# Reading a nanobody interface on HicA

A methionine in a surface loop gives this site on toxin HicA, from Dehalococcoides, a greasy landmark among many polar side chains. The site also takes in neighbouring strands and a helix bearing both positive and negative charges. The binder is a nanobody (VHH), and every structure and binding effect described here is computed, with nothing measured.

Target sequence: MSIEKLINQIKANPNKVTEADCDKLLIASGYELRRSAGSHKVYHKANSMPITIISPKSSKYVRPEYVERMTKMLKLGE

Starting nanobody: QVQLQESGGGLVQAGGSLRLSCAASGSISSIEMAGWYRQAPGKQRELVAVIEGDWTWYADSVKGRFTISRDNAKNTVYLQMDSLRPEDTAVYYCNAEFPLSRGTQYWGQGTQVTVSS

Modelled complex:
Amino acid sequence: MSIEKLINQIKANPNKVTEADCDKLLIASGYELRRSAGSHKVYHKANSMPITIISPKSSKYVRPEYVERMTKMLKLGE
Amino acid sequence: QVQLQESGGGLVQAGGSLRLSCAASGSISSIEMAGWYRQAPGKQRELVAVIEGDWTWYADSVKGRFTISRDNAKNTVYLQMDSLRPEDTAVYYCNAEFPLSRGTQYWGQGTQVTVSS
């Protein structure tokens, strides 16, 4: 799946975004994964504030408020 | 309601030092991550320092002269600025995120730093 198609899919339904979807987009955007404890994953990039992704074990989907924050940080809005 | 308040700015001679503070109030948790930005007249705002956990990052223009740190007990982030140069003159803003803020970023109102030759 192309990054552009992935972006469109994420914007269309932020409630059904997986950790793998976020990882692919963040890595393509130049972020590097730094593992944190529990369900939190923190991504770092030089010259950028870090981005947190919450991946609860009871769901295959990332909590939508963190998807929305990632989208804002990457300037993927309209 | 969370508020960030910067302090420690002012007028200083080139080669001098200042320590900026960014104190958080109204939060029930410690700062998760923080950054210092600066904006000089006629320029775009730029990120100069970041702290998250043990990770720090500095812009090349300030590396070796500025040090970001935090005191979680005081819910405060610091920017120690040494060997100041006139080109460091700007309004400095802190930005912070808290675990319980659900991804919300907070901004202070800014503090002026002026470095004279």

Numbering runs sequentially along each chain and follows no antibody scheme. Target residues are marked as HicA's, and all others belong to the nanobody. Each mutant is made from, and compared with, the best design so far, called the template.

At the start, CDR1 and the framework meet the loop around HicA's Met49, CDR2 spans that loop and the strands, and CDR3 faces the helix.

## The helix and the strands

The first mutant combines Glu97Trp and Arg102Trp in CDR3, for a predicted loss. In the template, Glu97 forms a salt bridge with HicA's Arg69, and Arg102 forms another with HicA's Glu65. Bulky, neutral rings can replace neither charge pair, and the mutant cannot be placed reliably on the target. Either mutation could be responsible.

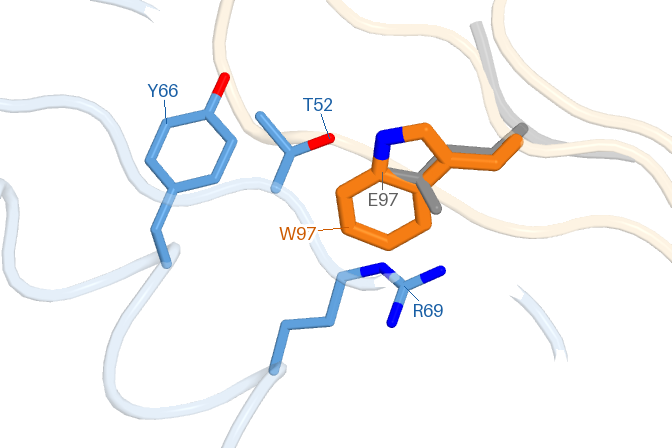
Glu97Trp overlaid on the template's pose near HicA's Thr52, Tyr66 and Arg69, with the old side chain gray, the new one orange and target residues blue. These views use one predicted model apiece and draw its polar contacts as dashes; the text counts only contacts that most of the models share.

Val50Pro with Glu52Asp, both in CDR2, leaves the prediction about level. The proline keeps valine's contact with HicA's Met49 but not with HicA's Pro50. The shorter Asp52 still hydrogen-bonds to HicA's His44, lets go of HicA's Val42 and gains a salt bridge with HicA's Arg35. Elsewhere, Glu32 also pairs with that arginine, while Glu32 and Gly103 each lose a hydrogen bond. These exchanges may cancel, and the template stays.

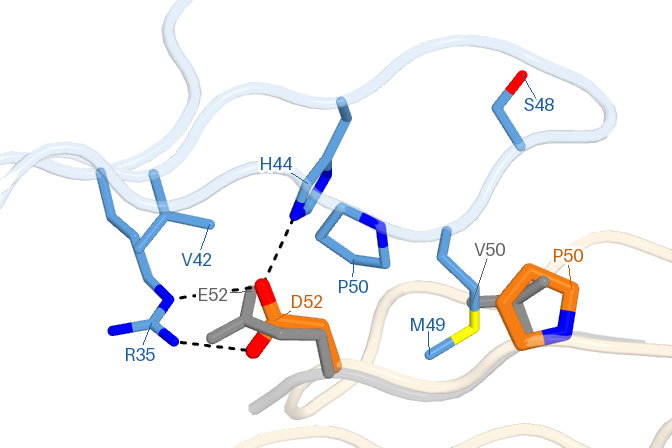
Glu52Asp and Val50Pro beside HicA's Arg35, Val42, His44, Met49 and Pro50.

Glu97Tyr, made alone, is expected to hurt. Tyrosine can form hydrogen bonds, but it lacks the negative charge that pairs with HicA's Arg69, and no dependable binding geometry emerges. This isolates position 97 as sensitive, probably because of the salt bridge.

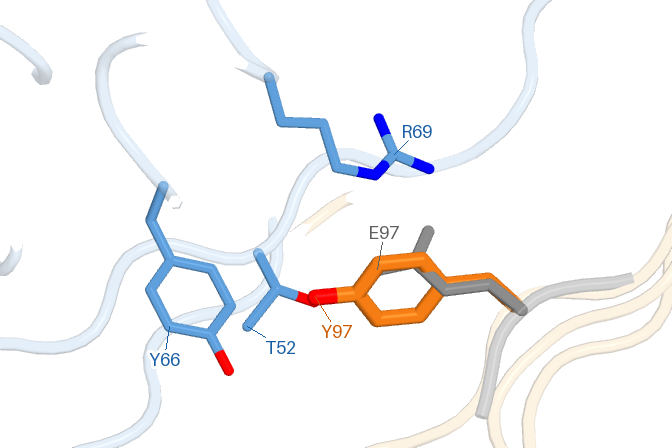
Glu97Tyr overlaid on the template's pose near HicA's Thr52, Tyr66 and Arg69.

Val50Gln together with Glu52Thr comes out far behind in the prediction. Val50 had rested against HicA's Met49 and Pro50, while Glu52 had reached HicA's Val42, Pro50 and His44. The mutant's placement is uncertain, so its contacts cannot be read. A polar amide may suit valine's nonpolar surroundings poorly, though this pair does not separate the mutations.

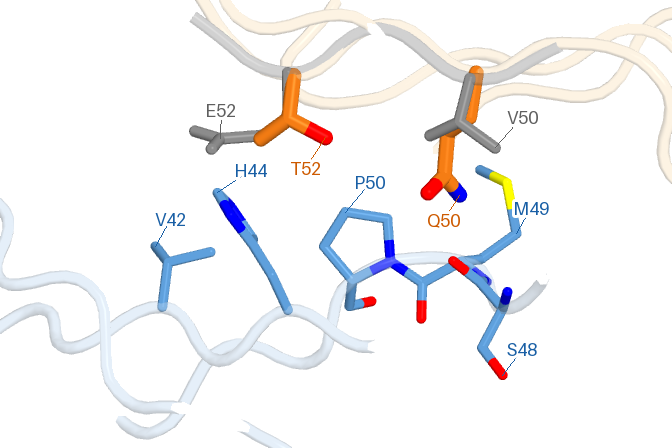
Glu52Thr and Val50Gln overlaid on the template's pose among HicA's Val42, His44, Met49 and Pro50.

## The loop rim and the helix face

Trp55Phe and Trp57Asp, again in CDR2, give a predicted loss. Trp55 had covered HicA's His44 and Pro50, and Trp57 had lain along HicA's Ala46 and Asn47. The mutant finds no convincing position. Phenylalanine at least preserves an aromatic face, so aspartate is the more drastic change, but that alone does not assign the blame.

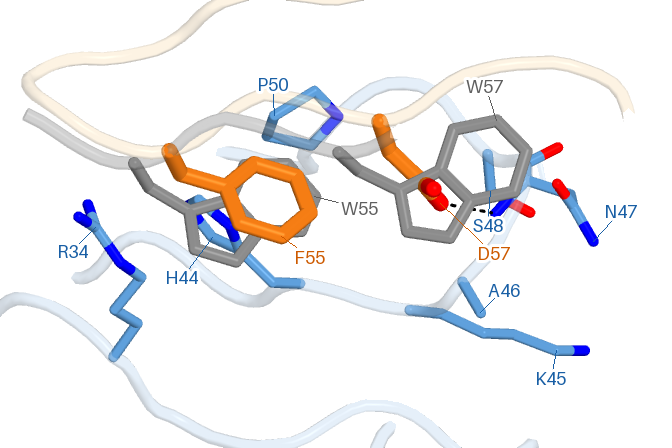
Trp55Phe and Trp57Asp near HicA's Arg34, His44, Ala46, Asn47 and Pro50.

With Trp57Glu alone, the predicted loss is large. The broad indole ring that covered HicA's Ala46 and Asn47 becomes a flexible, charged chain, and the modelled complex is no longer trustworthy. This stretch of loop seems to favor a wide, flat partner over an acid that is costly to strip of water.

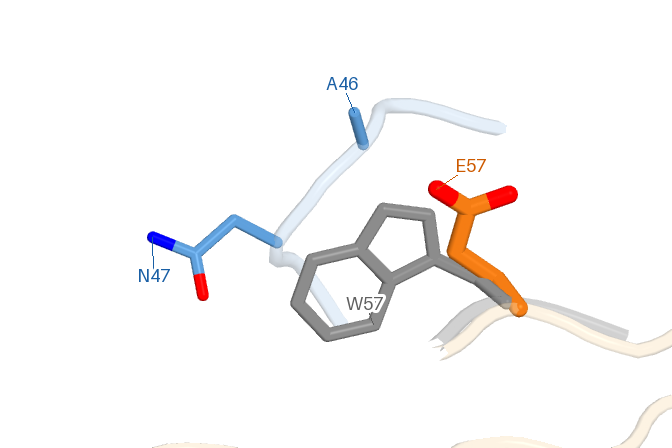
Trp57Glu overlaid on the template's pose beside HicA's Ala46 and Asn47.

Back in CDR3, Glu97Asn is expected to hurt badly. Asparagine is polar, but it is shorter than glutamate and uncharged, so it cannot form the salt bridge with HicA's Arg69. No reliable pose results. Since a small amide and a large ring both fall short, the missing charge is a likelier explanation than size.

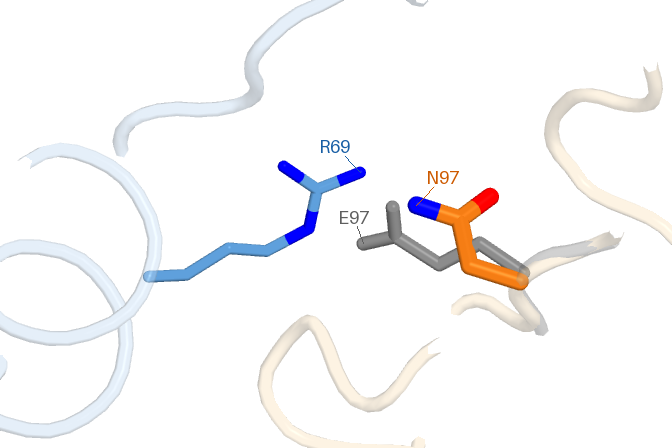
Glu97Asn overlaid on the template's pose opposite HicA's Arg69.

Arg102Leu with Gln105Ser brings a predicted gain, and this CDR3 mutant becomes the template. Leu102 still lies against HicA's Glu65, although the salt bridge is gone. Ser105 only grazes HicA's Arg69, which glutamine had leaned on. The reduced contacts do not explain the gain, but removing a positive charge near HicA's Arg69 may contribute. Neither mutation can be credited alone, yet the bridge to HicA's Glu65 appears dispensable.

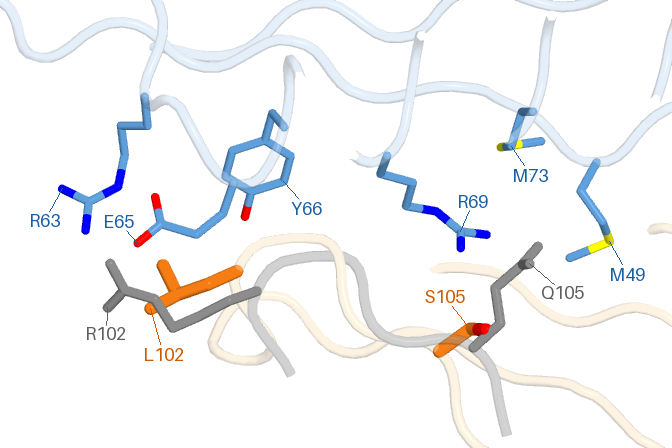
Arg102Leu and Gln105Ser near HicA's Arg63, Glu65, Tyr66 and Arg69.

Trp57Tyr comes out behind in the prediction. Tyrosine keeps the contacts with HicA's Ala46 and Asn47 and even adds hydrogen bonds to that asparagine, including its backbone. Such bonds often just replace bonds to water, so they may not repay the loss of tryptophan's larger surface. More contacts need not mean a better design.

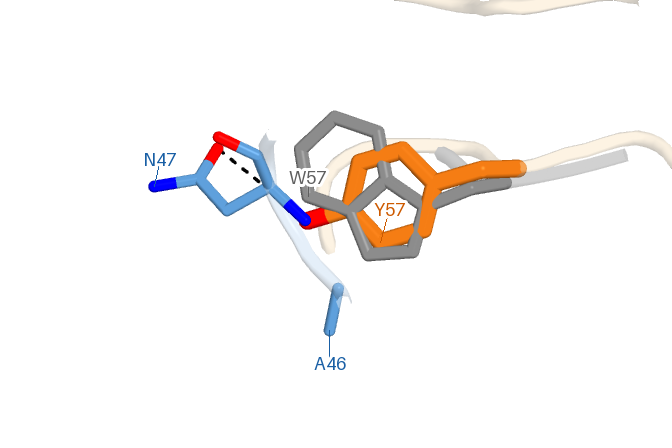
Trp57Tyr beside HicA's Ala46 and Asn47.

Pairing Asp54Glu in CDR2 with Glu97Ala in CDR3 produces a large predicted loss. Asp54 has no consistent target contact in this template, whereas Glu97 holds the bridge to HicA's Arg69. The mutant has no well-defined placement. Removing that bridge fits the earlier results at position 97, although the longer acid at 54 may also play a part.

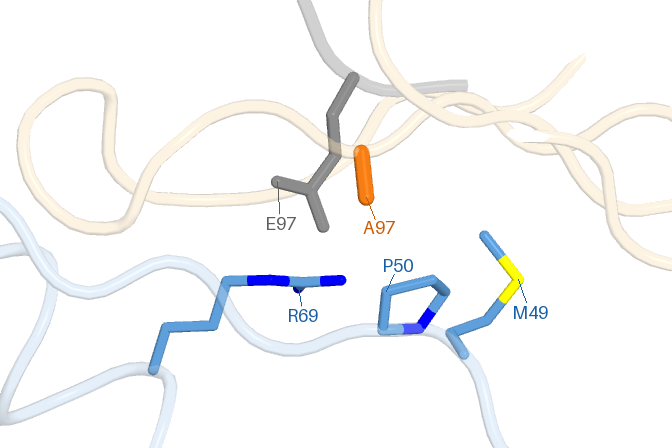
Glu97Ala overlaid on the template's pose near HicA's Met49, Pro50 and Arg69.

Trp57Tyr returns alongside Ser105Gln, and the pair falls far behind in the prediction. The first mutation shrinks the ring over HicA's Ala46 and Asn47, and the second restores the original residue near HicA's Arg69. Unlike tyrosine alone, the combination cannot be positioned with confidence. That suggests serine is preferable at 105, at least in this background, though its faint contact does not show why.

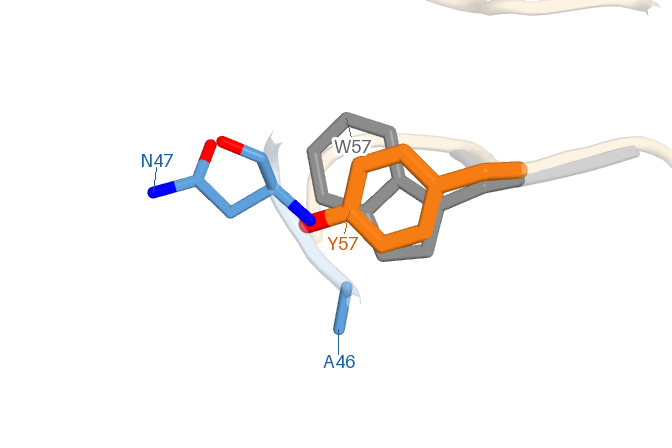
Trp57Tyr overlaid on the template's pose beside HicA's Ala46 and Asn47.

## The strand surface around HicA's His44

Glu52Thr with Trp55Phe is expected to help, and the mutant takes over as template. Thr52 keeps the contacts with HicA's Val42 and Pro50 but gives up the hydrogen bond to HicA's His44. Phe55 retains HicA's His44 and Pro50 and now also reaches HicA's Arg34 and Val42.

The pose shifts as well. Met33 gains contact with HicA's Arg69, Leu47 meets HicA's Met49 as Tyr37 leaves it, and Glu97 keeps its salt bridge with less close packing. The smaller side chains may let CDR2 settle more snugly on the strands. Both mutations appeared earlier in losing pairs, a reminder that a pair's outcome is no verdict on each member.

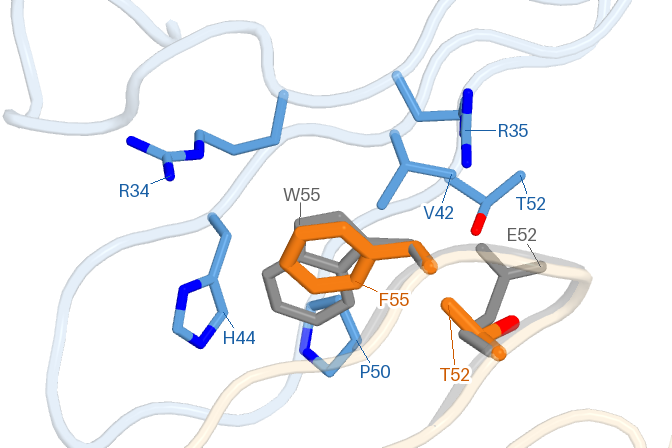
Trp55Phe and Glu52Thr, with the old binder overlaid on the new pose, near HicA's Arg34, Val42, His44 and Pro50.

For Phe55Val with Glu97Tyr, the prediction drops sharply. Valine removes the ring that spanned HicA's Arg34, Val42, His44 and Pro50, while tyrosine removes the bridge to HicA's Arg69. No credible complex is obtained. Glu97Tyr is already unfavorable alone, so the cost of valine remains uncertain.

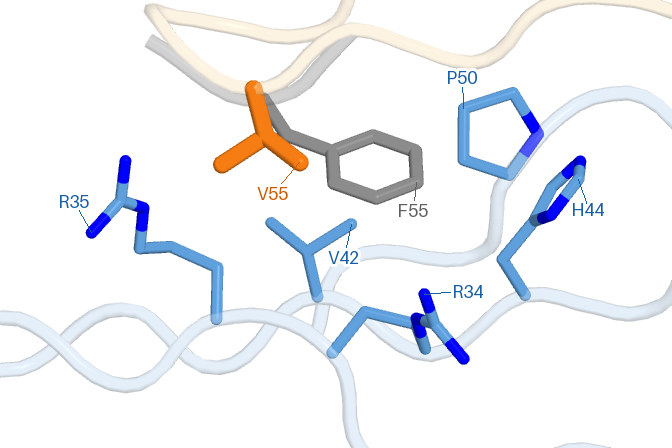
Phe55Val overlaid on the template's pose near HicA's Arg34, Val42, His44 and Pro50.

Met33Ala in CDR1 with Phe55Tyr makes little predicted difference, so the template is kept. Met33 had touched HicA's Met49, Pro50 and Arg69, whereas alanine only brushes the methionine and arginine. Tyr55 stays on HicA's Arg34, Val42 and His44, adding a hydrogen bond to the histidine but losing HicA's Pro50. Both mutations may be tolerated, or one may offset the other.

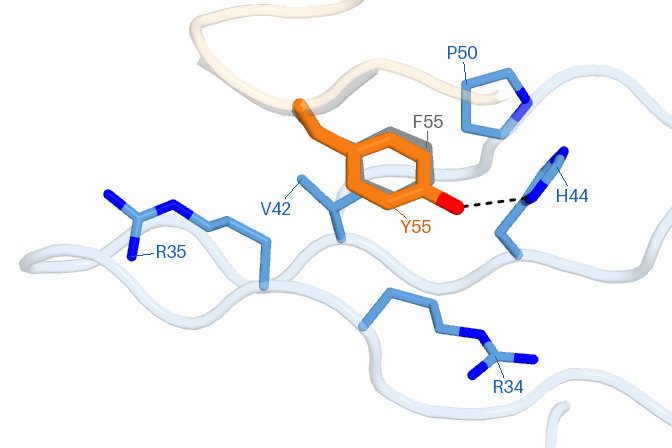
Phe55Tyr among HicA's Arg34, Val42, His44 and Pro50.

## The patch at HicA's Met49 and Pro50

Val50Ser combined with Asp54Val is expected to hurt considerably. Ser50 still touches HicA's Met49 but no longer reaches HicA's Pro50. Asp54, which in the current template forms a salt bridge with HicA's Arg35, gives way to a valine with no lasting contact. Phe55 also trades HicA's Pro50 for that arginine. Thinner nonpolar packing and the lost charge pair are both plausible causes.

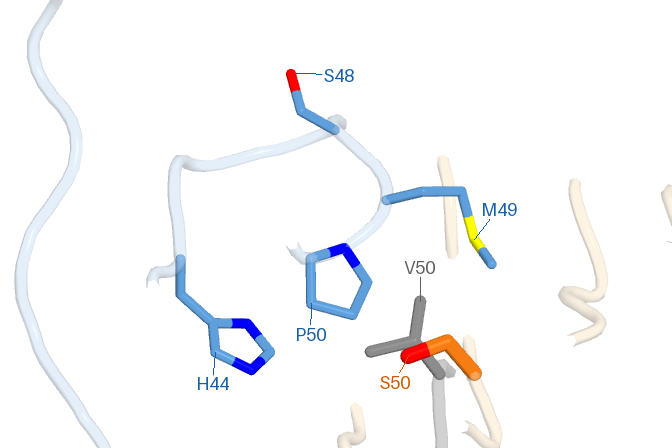
Val50Ser near HicA's His44, Ser48, Met49 and Pro50.

Val50Pro, this time alone, comes out ahead in the prediction and becomes the template. Like valine, the proline contacts HicA's Met49 and Pro50, and Tyr37 regains its contact with that methionine. A compact, nonpolar ring may fit the patch better or steady the local backbone. The same mutation brought no net change alongside Glu52Asp in the starting design, so its value may depend on its neighbours.

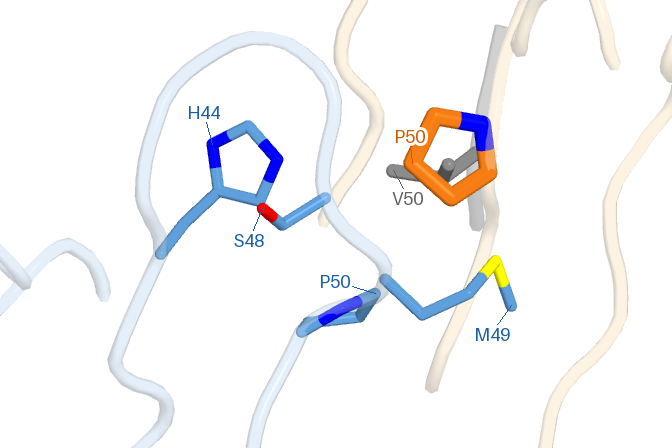
Val50Pro near HicA's His44, Ser48, Met49 and Pro50.

## What HicA wants from a binder

The best design overall carries Val50Pro, Glu52Thr, Trp55Phe, Arg102Leu and Gln105Ser. It comes out far ahead of the start in the prediction, with a confidently modelled interface.

Final nanobody: QVQLQESGGGLVQAGGSLRLSCAASGSISSIEMAGWYRQAPGKQRELVAPITGDFTWYADSVKGRFTISRDNAKNTVYLQMDSLRPEDTAVYYCNAEFPLSLGTSYWGQGTQVTVSS

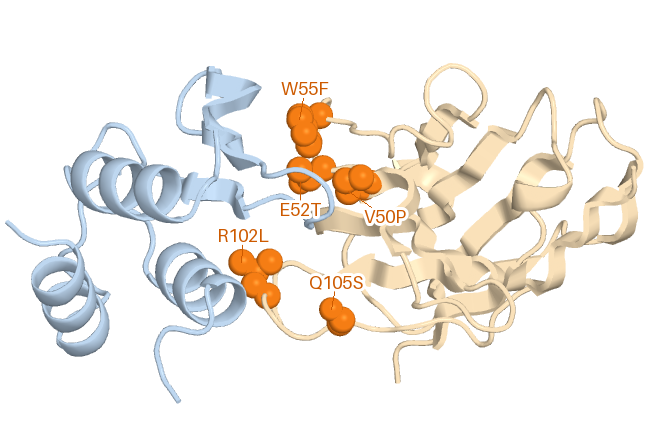
The whole final complex, with HicA pale blue, the nanobody pale orange and side chains that differ from the start shown as orange spheres.

The predictions favor a largely nonpolar centre. Met33, Tyr37, Leu47 and proline at 50 gather around HicA's Met49, and both mutants with a polar residue at 50 fare poorly. On the strands, they favor compact Thr52 beside an aromatic ring at 55, covering HicA's Val42 and His44. At 57 they favor tryptophan, which in the final model spans HicA's His44, Ala46 and Asn47.

Charge is favored selectively. Glutamate at 97, opposite HicA's Arg69, outperforms every replacement tried. Asp54 against HicA's Arg35 also looks worth keeping, although it is never changed alone. Elsewhere along the helix, the predictions prefer uncharged Leu102 against HicA's Glu65, Tyr66 and Arg69, together with small Ser105.

They argue against neutralizing position 97, putting an acid or a smaller ring at 57, or trading nonpolar coverage for hydrogen bonds on the assumption that extra bonds must help.